User: What surface of the invasion protein IalB, from Hyphomicrobiales, does this minibinder cover?

Target: MGKYRRIIHPFENWTLICDENLKTRRKVCNISQSFTDEAGTQVFSWSLAANVDGKPFMILRAPAAVGAGSKISLKLAGMEHDVDIDVKACDTLVCIGYQPVGPMLRQQIVKETTARVSYSVNSDQIISIDAPFKGLAAALSAIK

Starting binder: MKKEKEIYFEDFKEDLIAILKSYKEGQPVGNIFRILSEKEKKELIKSLKEEFGDIVLFEIELLQ

Computed backbone of the complex, before any changes:
């Protein structure tokens, strides 16, 4: 028996990972999906995790070429306008942004829709990924 | 349906390697700090900053 345990539980489209301190029995979880191109390079990932107050966030990662100060756009089913998420920071590998999970995103999760995720690289090239929510509700229900 | 996997880490050094690998692959790390000792938190921050730079601090602040 070690000091820590990691549980990796695949669901449709999403993977639940929980980490537990076996001495204190404290546990934290995240639920993620990732997309790669034909070369195996990650072009997008996002993860659902709660902060210390239990408030849920989506943490988004896009290629570094997107650049700081740019936006990642979500086109959500049934919504007239895209949700624009500011890129907060970038390094040489990735750019990161985050979005609170409010009623709008909860509705997408429950209805198992698909988001179209878009961002720009080198000013003129638009990259779009279809990111399905299907499976996320089941993964969320598995957290104890 | 695929089966879940359990991985037990004998000490934090093994866990740290797995955390860094999964972070590179798109998994968050910010909430993991809540299950670590203060010494382990310092060790994780040092390793994340060395491999990934200061960008990781935004996620940590958000989730911790």

Reply: It covers a surface made mostly of beta strands. The binder's own strand pairs with the target's N-terminal strand, while its helices and a central loop lie across the neighboring ones. Every structure and binding outcome here is computed, and none is measured. Each round is compared with the parent sequence, meaning the best design up to that point.

User: Can you tell me how binding shifts, if at all, with L20Y+Y23D+E59M?

Reply: It shifts sharply downward in the prediction. In the parent, the binder's loop residue Y23 rests against target R61, and its helix 4 residue E59 forms a salt bridge with the same arginine. Binder L20 has no steady contact. Losing the ring and the bridge may be the cost, but the variant cannot be placed reliably.

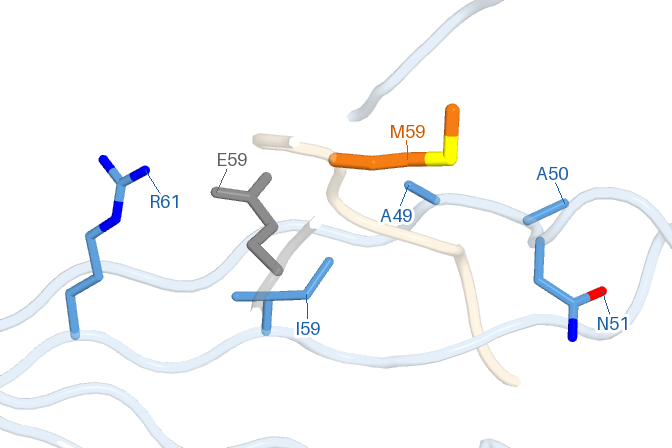
E59M is laid onto the parent's pose near target I59 and R61, with the old side chain gray, the new one orange and target residues blue. Only one of the repeated predictions is pictured each time, with dashes for its possible hydrogen bonds; the text counts only contacts that most of the models share.

User: Does K5L+E10N+R34W weaken binding?

Reply: Yes, predicted binding is far weaker, with no dependable pose. Binder K5 pairs with target I8 through the backbone, and binder E10 only grazes the target's N-terminus. Binder R34, in helix 2, lies against target V28 and V52 and hydrogen-bonds to the backbone of A50. A rigid tryptophan may be unable to copy that reach.

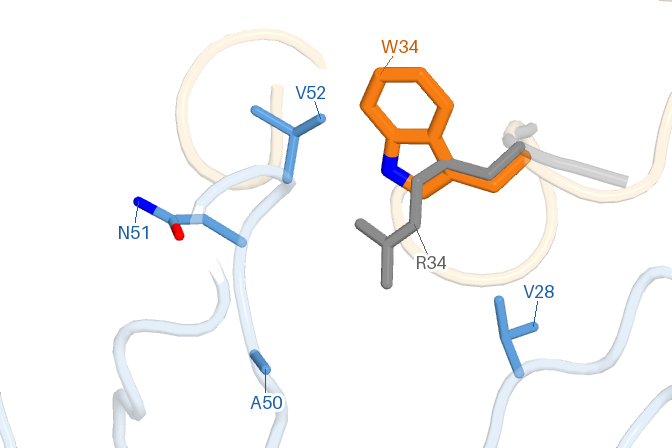
R34W is shown with target V28, A50, N51 and V52.

User: How would binding shift if the binder took on E4H+L36V?

Reply: It would likely weaken greatly, according to the prediction. The binder's strand residue E4 lies against target I7 and H9, and its loop residue L36 against target Y4. A shorter valine might miss that ring, though the variant's placement is too uncertain to tell.

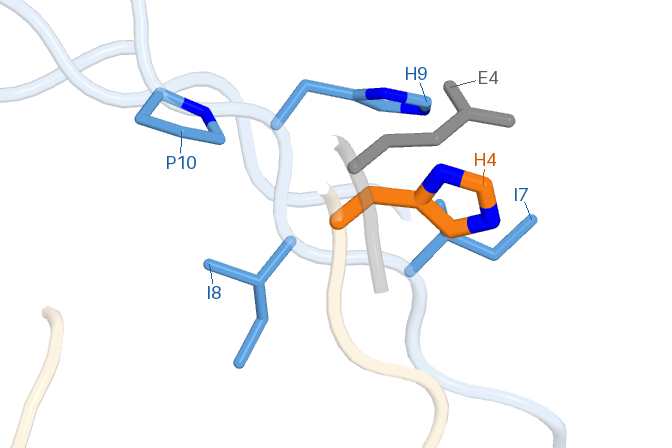
E4H is shown beside target I7, I8, H9 and P10.

User: Should I prioritize G26A+P28L when choosing which binders to make?

Reply: No, predicted binding falls steeply. In the binder's central loop, alanine loses glycine's backbone hydrogen bond to target S47, while leucine keeps proline's contact with target N30 but trades S47 for I17. The whole pose moves. Glycine permits unusual backbone angles and proline restricts them, so replacing both plausibly reshapes the loop.

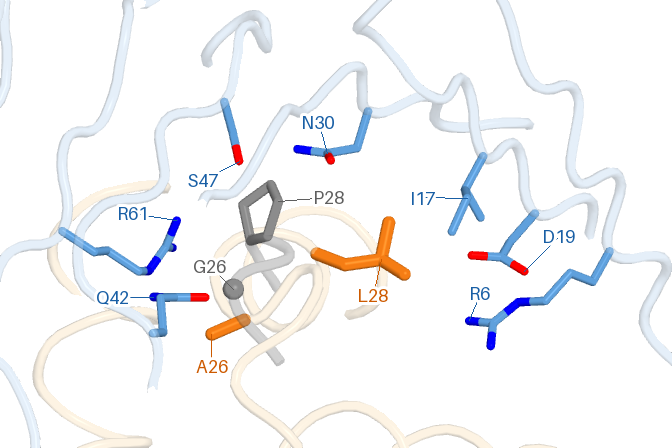
G26A+P28L is shown with target I17, N30, S47 and R61.

User: Which way does binding shift, if at all, with Y23F+Q27F+Q64E?

Reply: It is predicted to shift far downward. Binder residue 23 leaves target R61 for Q42, A62 and V94. Binder F27 still touches target I17 but lacks glutamine's hydrogen bond to target S32, and binder residue 64 stays peripheral. The loop may need its polar groups, though no mutation is tested alone.

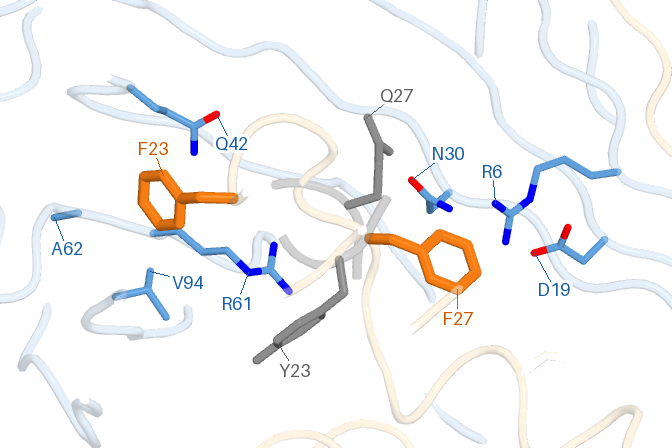
Y23F+Q27F is shown with target Q42, R61, A62 and V94.

User: Does E4R+A18V weaken binding?

Reply: Yes, modelled binding drops greatly, and no reliable pose emerges. Binder A18, in helix 1, only brushes target R6. Binder E4 lies against target I7 and H9, on a strand rich in positive residues, which might repel an incoming arginine.

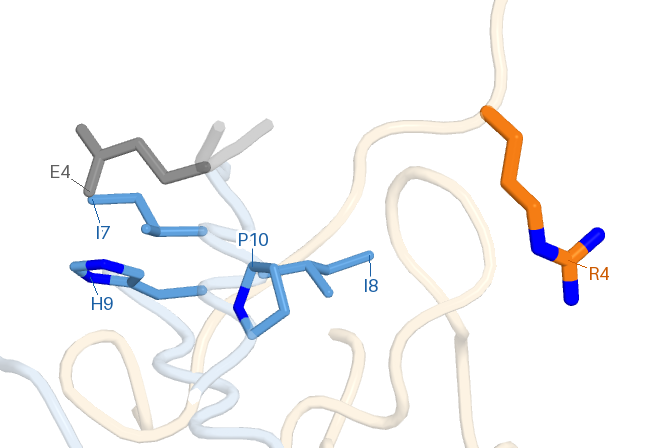
E4R is laid onto the parent's pose beside target I7, I8, H9 and P10.

User: What would happen to binding with E10Y+E40F+F58Y?

Reply: It is expected to weaken severely. Binder E10 is marginal, and binder F58 sits against target K88 and A89. Binder E40, in helix 3, hydrogen-bonds to target Y4, which a phenylalanine side chain cannot do. That is one possible cause, but there is no trustworthy pose to check.

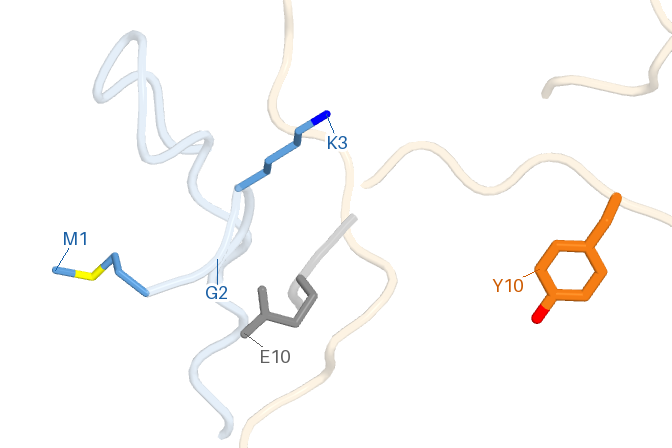
E10Y is laid onto the parent's pose near target M1, G2 and K3.

User: Should I prioritize Y23N+L63F?

Reply: No, predicted binding falls. Binder N23 only skims target R61, where tyrosine makes close contact. In helix 4, binder F63 adds contact with target A50 and Y98 but loses leucine's backbone hydrogen bond to target V52. The larger ring may displace the end of the helix.

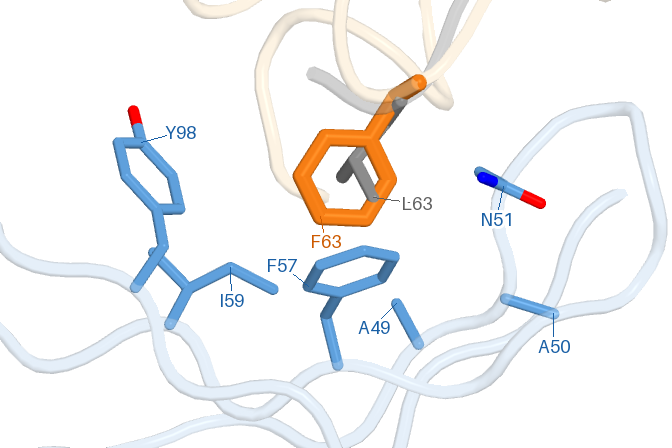
L63F is shown among target A49, A50, N51, I59 and Y98.

User: How does binding shift, if at all, with E25L+G26E+F58D?

Reply: Computed binding shifts far downward. In the loop, binder L25 reaches target R61 and V94, where glutamate is peripheral, and binder E26 adds a hydrogen bond to target S34. In helix 4, binder D58 keeps target K88 but loses A89. Losing the ring or the flexible glycine may outweigh the new contacts.

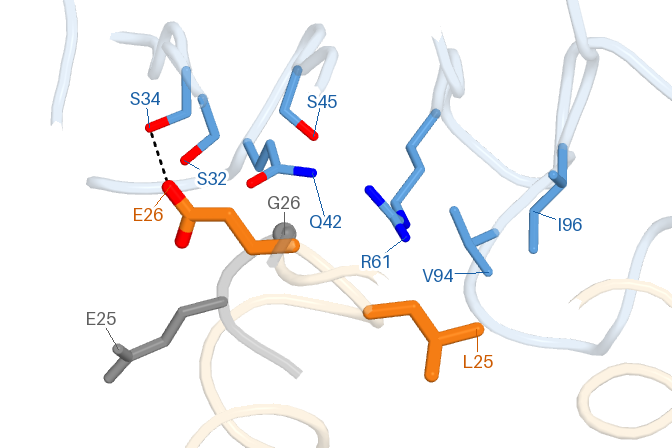
E25L+G26E is shown with target S34, Q42, R61 and V94.

User: Does K5I+F9R weaken binding?

Reply: Yes, by a wide margin in the prediction, leaving the pose unresolved. Both parent residues make backbone hydrogen bonds to the target's N-terminal strand, and binder F9 also nestles against target Y4 and R6. Arginine would replace that ring with a positive charge beside another, which is probably unfavorable.

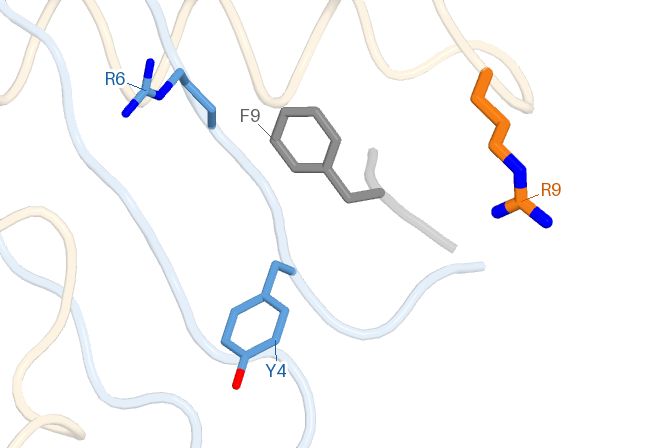
F9R is laid onto the parent's pose next to target Y4 and R6.

User: How would binding shift if the binder took on E10K+Y23D?

Reply: It is predicted to weaken greatly, with no credible pose. Lysine reverses a charge near target K3, and aspartate removes the binder ring lying against target R61. An acid near arginine looks attractive, but a short side chain may lack the reach or surface to replace tyrosine.

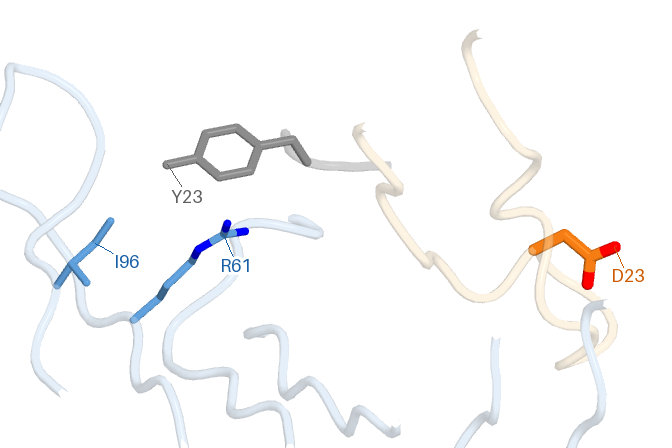
Y23D is laid onto the parent's pose near target R61 and I96.

User: Should I prioritize K2N+I7Y+K24G?

Reply: Yes, predicted binding rises, and this becomes the parent sequence. The strand pairing slides by two residues: binder residue 7 pairs with target Y4 instead of R6, and binder K3 replaces K5 opposite target I8. Binder residue 2 moves from target P10 to hydrogen-bond with H9, and binder E4 gains a salt bridge to target R5. Binder residue 24 has no steady contact either way. The new alignment may fit better, but no single mutation can be credited.

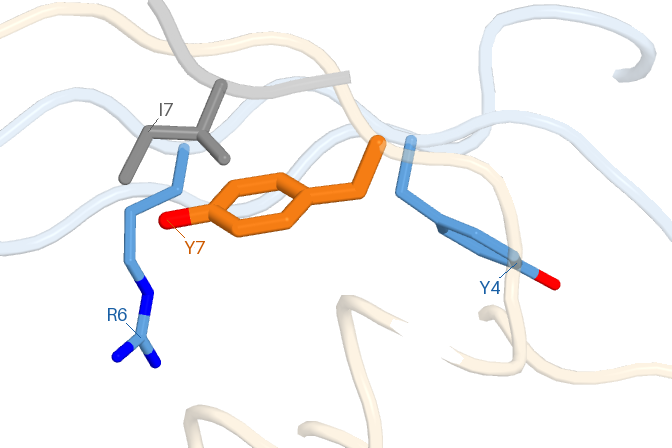
I7Y is shown with target Y4 and R6, with the old binder laid onto the new pose.

User: From that parent, how does binding shift, if at all, with L20Y+Y23D+P28M?

Reply: It shifts steeply downward in the model. Binder D23 mostly loses tyrosine's contact with target Q42, and binder Y20 just grazes target D91. Binder M28 presses on target I17 and N30, where proline touches the surface only lightly, but nearby binder G26 loses its backbone bond to target R6. This suggests a disturbed loop.

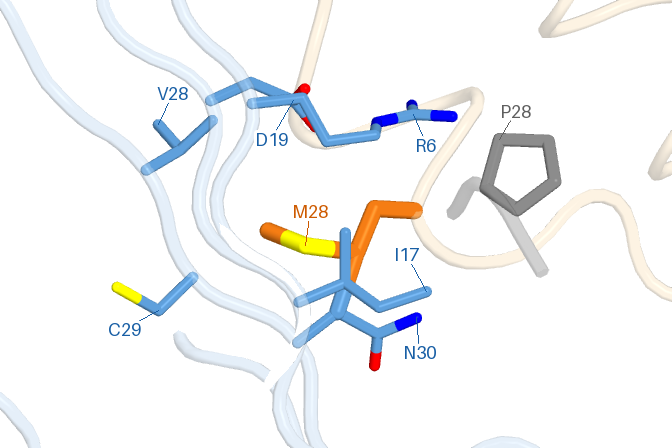
P28M is shown with target R6, I17, D19 and N30.

User: Does D15T+L63F weaken binding?

Reply: Yes, the predicted loss is large. Binder residue 15, in helix 1, has no steady contact before or after. Binder F63 keeps target I59 but trades N51 for A49 and A50, while distant binder F9 loses target Y4. Both variants carrying L63F fare worse, hinting that leucine fits better, though neither isolates it.

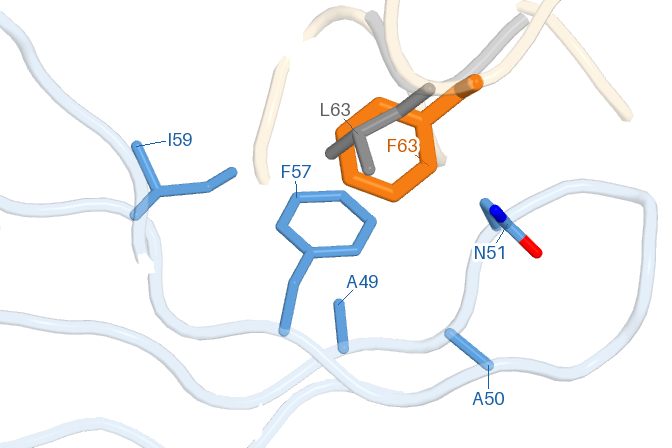
L63F is shown with target A49, A50, N51, F57 and I59.

User: How would binding respond to F12Y+I19D?

Reply: It is predicted to strengthen, and both mutations join the parent sequence. In helix 1, binder Y12 keeps the ring's contacts with target Y4 and D19 and adds a hydrogen bond to that aspartate. Binder residue 19, scarcely touching target R6 as isoleucine, now forms a salt bridge with it. Each gives a charged target residue a polar partner, so either or both may help.

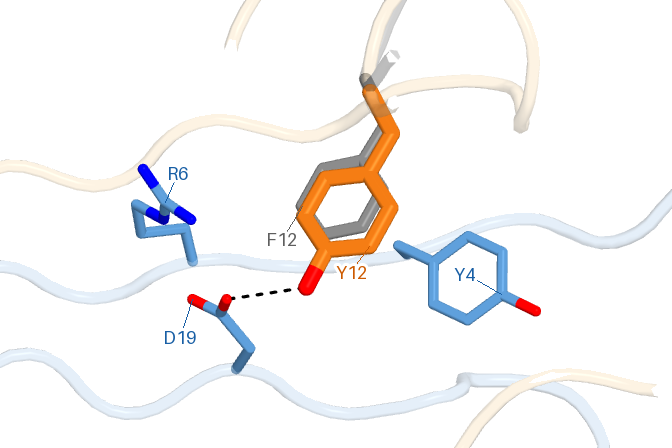
F12Y is shown with target Y4, R6 and D19.

User: Should I prioritize K3E+E25N?

Reply: There is no particular reason to, since predicted binding is about unchanged, and the parent sequence stays. Binder residue 3 keeps its backbone pairing with target I8, which needs no specific side chain. Binder residue 25, previously marginal, gains a hydrogen bond to target Q42, perhaps offset by contacts that binder Q27 loses with target C29 and N30.

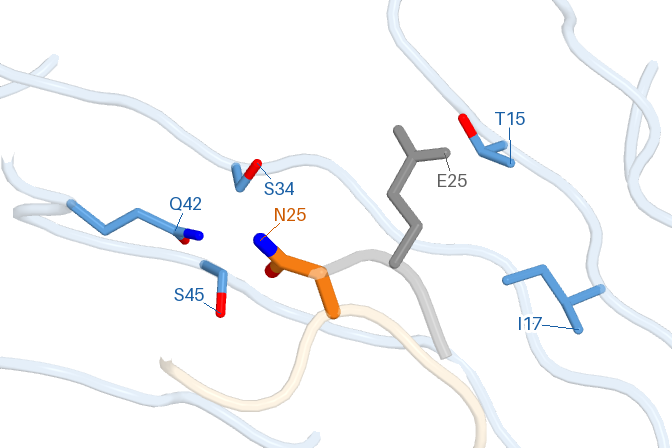
E25N is shown with target T15, I17, S34, Q42 and S45.

User: Can you tell me how binding shifts, if at all, with Q27N+F52Y?

Reply: It is computed to shift far downward. Binder Q27 hydrogen-bonds to the backbone of target I17, V28 and N30. Asparagine, one carbon shorter, keeps the V28 bond and bonds to the side chains of target D19 and N30, but loses the other backbone links. Binder residue 52, in helix 3, stays marginal, so lost reach is a plausible but unproven cause.

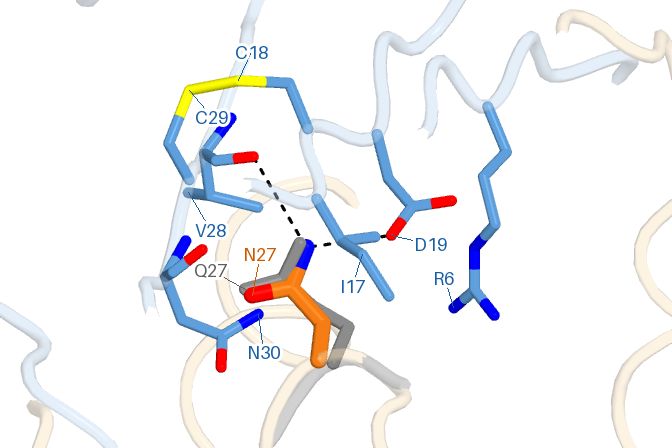
Q27N is shown with target I17, D19, V28, C29 and N30.

User: Which design comes out best overall?

Reply: The one carrying K2N+I7Y+F12Y+I19D+K24G. It is predicted to bind far better than the start, with a confidently modelled interface.

Its sequence: MNKEKEYYFEDYKEDLIADLKSYGEGQPVGNIFRILSEKEKKELIKSLKEEFGDIVLFEIELLQ

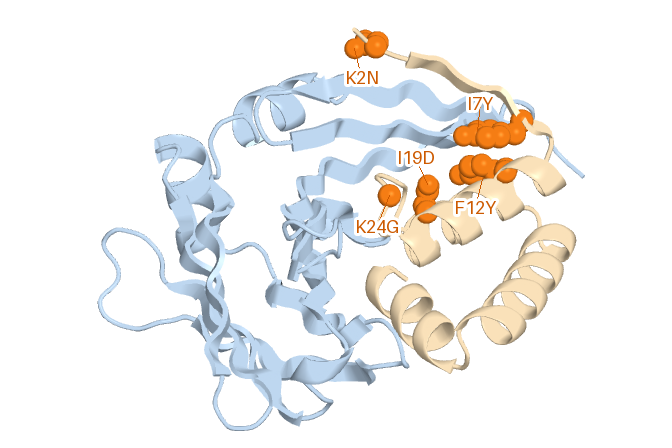
The whole final complex shows the target pale blue and the binder pale orange, with side chains that differ from the start as orange spheres.

User: What does this target want from a binder?

Reply: The predictions favor a binder strand paired with the target's N-terminal strand, with acidic E4 and E6 facing target R5 and, for E6, target K3. Around target Y4, they favor the binder's aromatic Y7, F9 and Y12, aliphatic I35 and L36, and hydrogen-bonding E40. Nearby charges want partners: the binder's Y12 hydroxyl for target D19, and an aspartate at binder position 19 for target R6.

In the binder's central loop, the favored residues are tyrosine at 23, glycine at 26, a long-reaching glutamine at 27 and proline at 28, followed in helix 2 by R34, which reaches the target backbone. Binder helix 4 supplies hydrophobic I55, F58, L62 and L63 for the patch around target I59, I96 and Y98, plus E59 for target R61.

The predictions disfavor variants that replace those loop residues, remove the binder's acids at 4, 40 or 59, put charges in place of its rings at 9 or 58, or enlarge its L63. Because every round combines mutations, these preferences remain inferences about individual positions.